# Recognizing a strand edge on lettuce annexin

An exposed β-strand offers backbone hydrogen bonds that water can also satisfy. A binder must align with them while accommodating the charged and nonpolar side chains nearby. This is the problem posed by a site on annexin from Lactuca sativa, approached here with a 68-residue minibinder. All structures, and all gains, losses and ties, are estimated by computation rather than measured.

Target sequence: MINLHERHAIVAKNAIFKERGCVNYKALIEIYVGRKSSHFFLIQQAYQSKFRRHLDQDIMSIEPPHSYQKILMAFSASQMAHSADVSVHIGKCDAQRLFQTGEATSRGFKIDEGVVLEILSKRSIPQLKLTFSIYMHIYGHSYTKHFKNKCHGEFEEALRFVVKFLKNSPKYYAKVELY

Starting binder: MIRLTLEMNRKLSDADADRLIRRILRQAPSVGRSVGARIERRRRGRTLELVMNERAFEKLIAILDQND

Folding the sequences together gives this model.
Amino acid sequence: MINLHERHAIVAKNAIFKERGCVNYKALIEIYVGRKSSHFFLIQQAYQSKFRRHLDQDIMSIEPPHSYQKILMAFSASQMAHSADVSVHIGKCDAQRLFQTGEATSRGFKIDEGVVLEILSKRSIPQLKLTFSIYMHIYGHSYTKHFKNKCHGEFEEALRFVVKFLKNSPKYYAKVELY
Amino acid sequence: MIRLTLEMNRKLSDADADRLIRRILRQAPSVGRSVGARIERRRRGRTLELVMNERAFEKLIAILDQND
């Protein structure tokens, strides 16, 4: 019998090492983000045990380079930074940083990848979910509103998928309003 | 003050959605007592609205995040 973590490890292996087609980065995002840290770490262990490979290293080695690799590595670090607590104050501060480096420059649409990746890597998944909900409340629209136009770069397209994925839960959608 | 609105995923059966809502509602009074403030709760079908201070919100979200 193949357990759930081993099944996800197989999905990850096949997402990376496809004989035909492109790397399935969206499946990799689901694996990295779609479960709590303890389950993610078991998937990494199953991957190493079954394939004698390291999941993060295999992703980093994918050619040609893609912005999803940077985002996946940020989430790997995020899982290590996990805390049981969330902070409304940090959520507000991070939402403001995201606004100031993007939306606040008018229609500039110039995302500071460094700021985004720093926030993604240093905050837990629950904290990130809170940040994007607070952003919507404060600024009246989702962080990725201006990512709808496909003339934006590869990083912005990947980030749009990720932010949308973070907002979707198998159990519920959560909306936070500060007043 | 924080208003937290939870809309249960449409893919859940009505029974599963109800069980999830009831589990959340069980936790709110305990969190409210721990911070010395009442969490107001209002259910409309698959939607649950909670009103609380920031400290209560942070504690409640930490508990909700522990679920698989």

In the starting model, the binder's first strand pairs with target residues Tyr173 to Tyr179, and its second helix lies against target Val86, Val88 and Leu130. Replacements always refer to the binder, and each variant is built on and compared with the best design so far.

## The first strand and second helix

L4R/E54I/E58K is predicted to bind far worse. Binder Leu4 only grazes the target strand, but Glu54 and Glu58 both rest on target Val88, and Glu58 also hydrogen-bonds to its backbone. Lysine cannot accept that bond, a possible liability, although the variant yields no reliable structure to inspect.

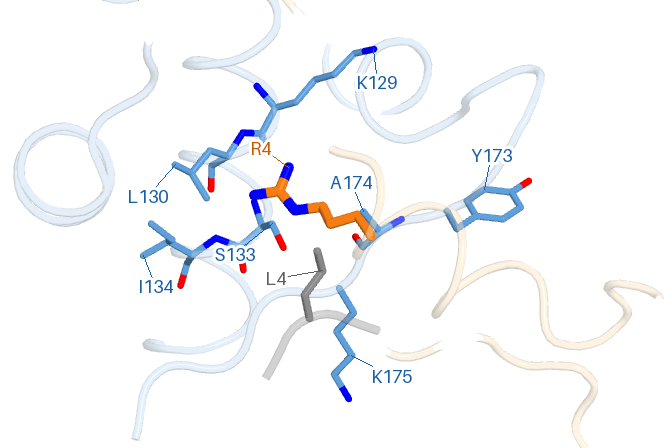
L4R, overlaid on the earlier pose near target Leu130, Ala174 and Lys175, with the old side chain gray, the new one orange and target residues blue. In every panel, a dashed line is a polar contact in that particular model; the discussion ignores those that don't recur across predictions.

L25I/Q66E/D68N is expected to enhance affinity and becomes the best design so far. The binder's terminal residue leaves target Lys36 and His39 and, as Asn68, hydrogen-bonds to target Ser169 and packs against Tyr172. The backbones of binder Glu66 and Leu64 gain bonds to target Lys36 and Tyr172, respectively, while position 25 makes no lasting contact. A better-anchored tail may explain the gain, though no single replacement can be credited.

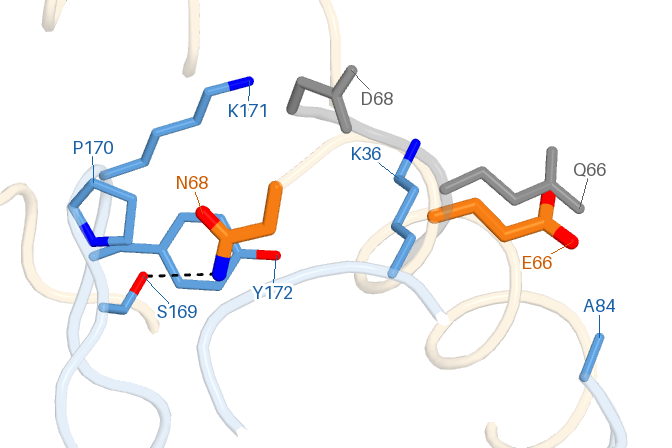
D68N and Q66E near target Lys36, Ser169 and Tyr172, with the old binder overlaid on the new pose.

R3G is a much poorer predicted binder, with no dependable pose. Binder Arg3 pairs its backbone with target Glu177, forms a salt bridge to it and lies against Tyr179. Glycine removes the side-chain interactions and probably loosens the strand.

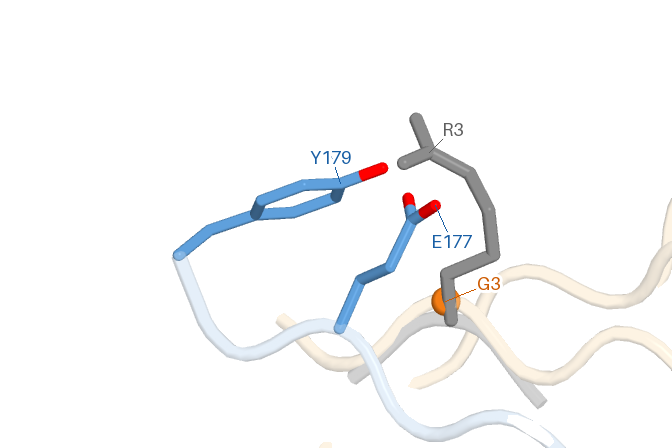
R3G beside target Glu177 and Tyr179.

R3V/E58R/I61Y is expected to reduce affinity sharply. The binder shifts, and its Val3 pairs with target Ala174 instead of Glu177 and packs on Tyr173. Positions 58 and 61, formerly against target Val86, disengage. Valine generally suits strands, so the slip suggests that the lost salt bridge or helix contacts help set the register.

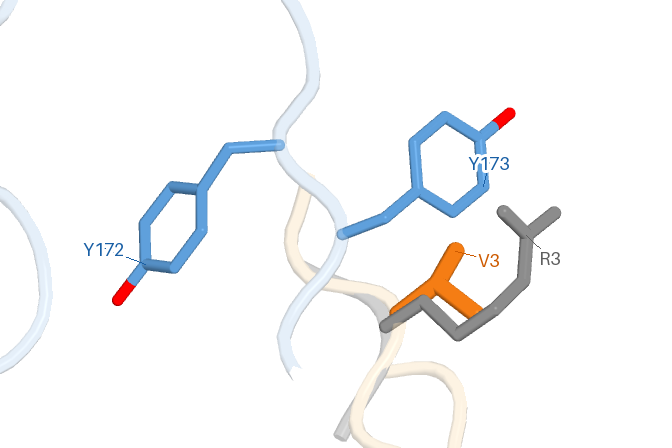
R3V near target Tyr172 and Tyr173, with the old binder overlaid on the new pose.

E7N/E58S/L64F is also predicted to bind much worse, and its placement is uncertain. Binder Glu7 and Leu64 use their backbones to bond with target Tyr173 and Tyr172, which the new residues could do in principle. Serine may be too short to reproduce the packing of Glu58 along target Val86 to Val88.

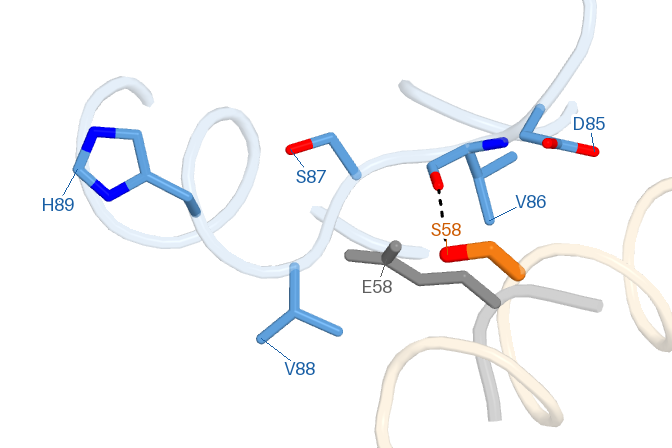
E58S beside target Val86, Ser87 and Val88.

M1H/L4Y/I61E brings a large predicted loss of affinity and no credible pose. Binder Met1 normally lies on target Tyr179, and Ile61 on Val86. A carboxylate beside that valine could be costly to desolvate, and tyrosine may crowd position 4, but these effects cannot be separated.

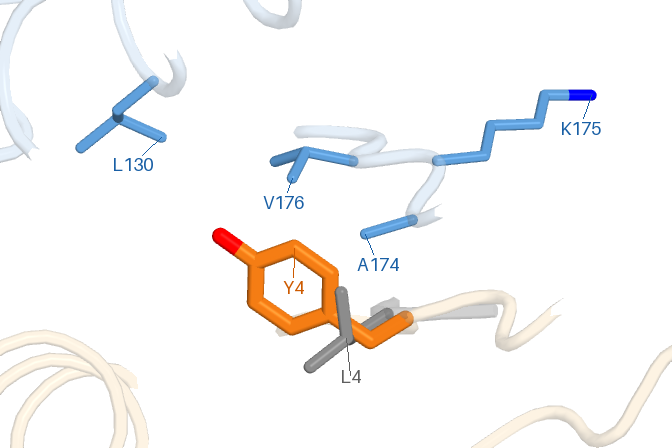
L4Y, overlaid on the earlier pose near target Leu130, Ala174, Lys175 and Val176.

## Around the target's Val86 and Lys171

L12F/A62L/N67Q is a far poorer predicted binder. Binder Leu62 reaches target Asp85 and Val86, but positions 12 and 67 lose their contacts with target Lys171. Binder Met8 and Leu20 also come away from target Tyr172. The losses on this side plausibly outweigh the added packing.

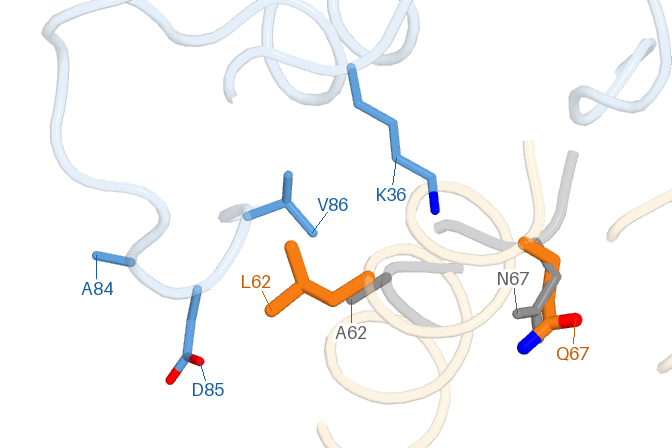
A62L and N67Q with target Lys36, Asp85 and Val86.

A62V is predicted to bind better and is carried forward. Binder Ala62 merely brushes target Ala84, whereas valine packs against Val86. Binder Ile61 gives up its own contact with that residue, and Glu66 loses its bond to target Lys36. A compact branched group at position 62 appears to cover the nonpolar surface well enough to repay both.

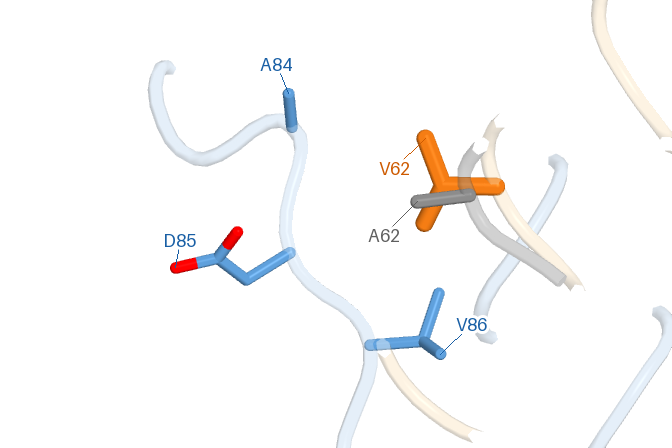
A62V beside target Ala84, Asp85 and Val86.

## The strand and its flanking segments

T5Y/E66W/N67Y is expected to reduce affinity greatly. Binder Thr5 pairs with target Lys175, the backbone of Asn67 bonds to Lys171, and Glu66 hardly reaches Lys36. Three aromatic rings might disturb the strand or helix end, but no trustworthy pose emerges to test that idea.

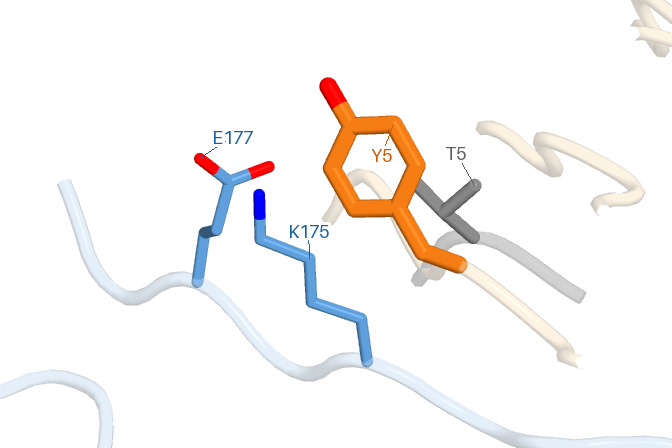
T5Y, overlaid on the earlier pose beside target Lys175 and Glu177.

K11E is predicted to bind far worse. Neither side chain at this loop position touches the target consistently. Elsewhere, binder Leu20 and Asn68 lose contacts with target Lys171, while Ile61 regains Val86. The charge reversal may act indirectly, as the contacts do not readily explain so large an effect.

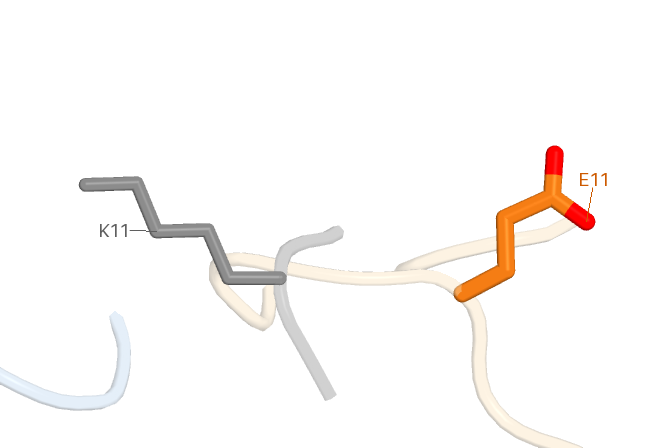
K11E, with the old binder overlaid on the new pose and no target residue close enough to draw.

## The Val88, Leu130 and Val176 patch

F57M is a poorer predicted binder. Binder Phe57 packs against target Val88, Leu130 and Val176, while methionine only skims the last two. Binder Ile61 picks up contacts with target Val86 and Leu130, apparently without compensating. A broad, rigid ring seems to fill this patch better than a flexible chain.

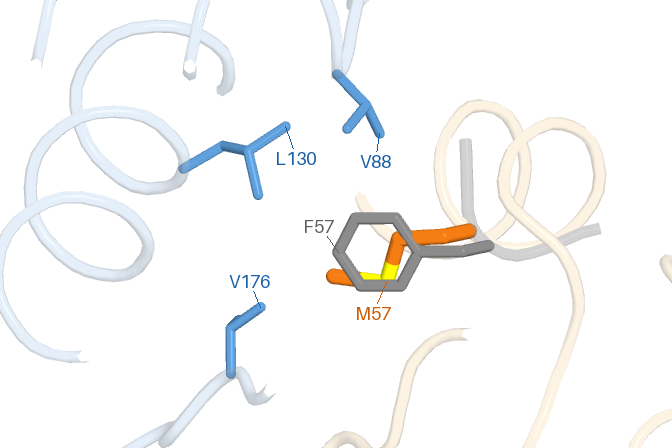
F57M among target Val88, Leu130 and Val176.

## The Tyr172 region and the helix face

L6G/N9K/E54S is expected to weaken binding severely, and the complex cannot be modelled with confidence. Binder Leu6 covers target Tyr172 and Ala174, Asn9 hydrogen-bonds to the backbone of target Ser169 and Pro170, and Glu54 rests on Val88. The replacements trim two packing groups and put a positive charge near target Lys171, any of which could contribute.

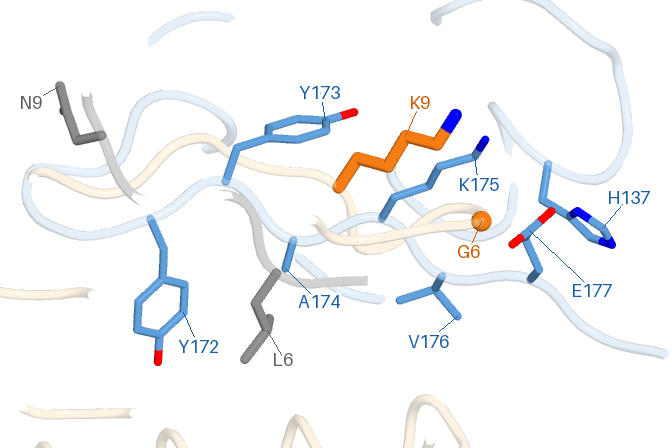
N9K and L6G, overlaid on the earlier pose near target Tyr172, Tyr173 and Ala174.

L6F/E58D/V62F is predicted to bind much worse. Binder Phe6 keeps the leucine's partners, and Asp58 keeps the bond to the target's Val88 backbone but no longer packs on that residue. Phe62 makes only glancing contact with target Val86, so extra bulk buys no extra packing. Binder residues 64, 67 and 68 also lose hydrogen bonds to target Lys171 or Tyr172, suggesting a displaced helix end.

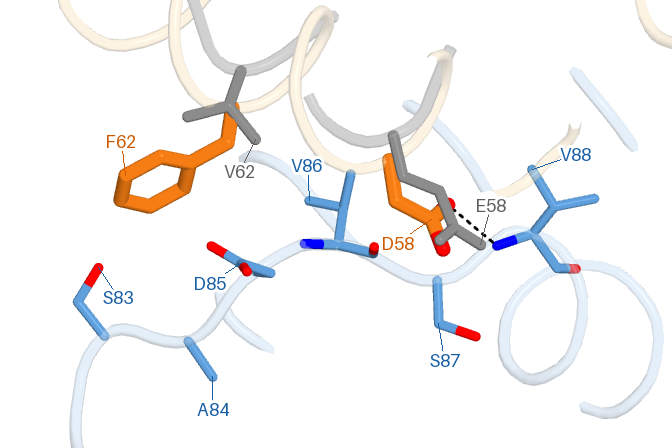
E58D and V62F beside target Ala84, Val86, Ser87 and Val88.

E7R/N9Q/L64I is a far poorer predicted binder, and its pose shifts. Binder Arg7 still pairs with target Tyr173, but Gln9 lacks the asparagine's bonds to Ser169 and Pro170, perhaps because it is too long for this loop. Binder Ile64 trades a hydrogen bond to target Tyr172 for packing, and Glu58 leaves target Val86.

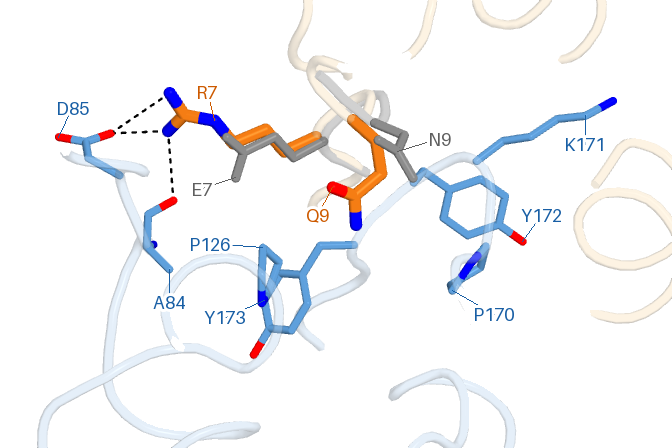
N9Q and E7R near target Pro170, Lys171, Tyr172 and Tyr173, with the old binder overlaid on the new pose.

T5H/I24L/E58G is expected to reduce affinity greatly. Several contacts nevertheless appear: binder His5 hydrogen-bonds to target Glu177, Leu24 packs on Tyr172, and Asn9 engages Tyr173. Gly58 forms a backbone bond with target Val86 but loses the glutamate's packing and its bond to Val88. That loss, together with glycine's tendency to destabilize helices, may outweigh the additions.

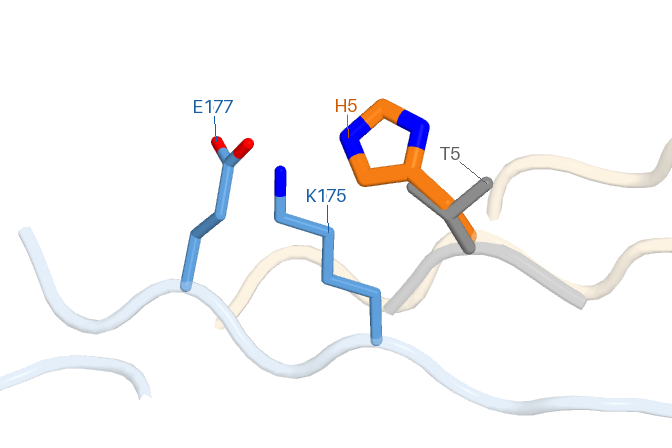
T5H beside target Lys175 and Glu177.

## The assembled interface

The best design overall carries L25I/A62V/Q66E/D68N. It is predicted to bind far better than the starting design, and its interface is modelled with confidence.

Final binder: MIRLTLEMNRKLSDADADRLIRRIIRQAPSVGRSVGARIERRRRGRTLELVMNERAFEKLIVILDENN

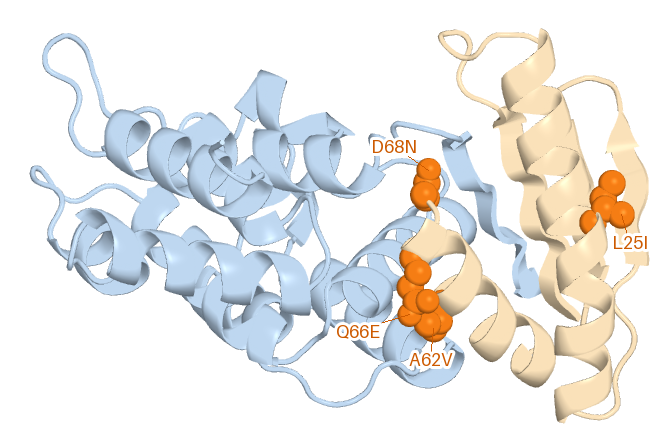
The final complex, with the target pale blue, the binder pale orange and side chains that differ from the start as orange spheres.

The predictions favor a binder strand paired through positions 1, 3, 5 and 7, with arginine at 3 meeting target Glu177. On the helix, they favor an aromatic ring at 57 over target Val88, Leu130 and Val176, and a compact nonpolar side chain at 62 against Val86. With less certainty, because they change only in combinations, they favor leucine at 6 on target Tyr172, glutamate at 58 beside Val88, and asparagines at 9 and 68 bonding to the target's Ser169 to Tyr172 segment.

The clearest replacements to avoid are glycine at 3, methionine at 57 and glutamate at 11, even though that last position lies outside the interface. Added bulk also calls for caution, since in these models a new contact is of little use when the established ones come apart.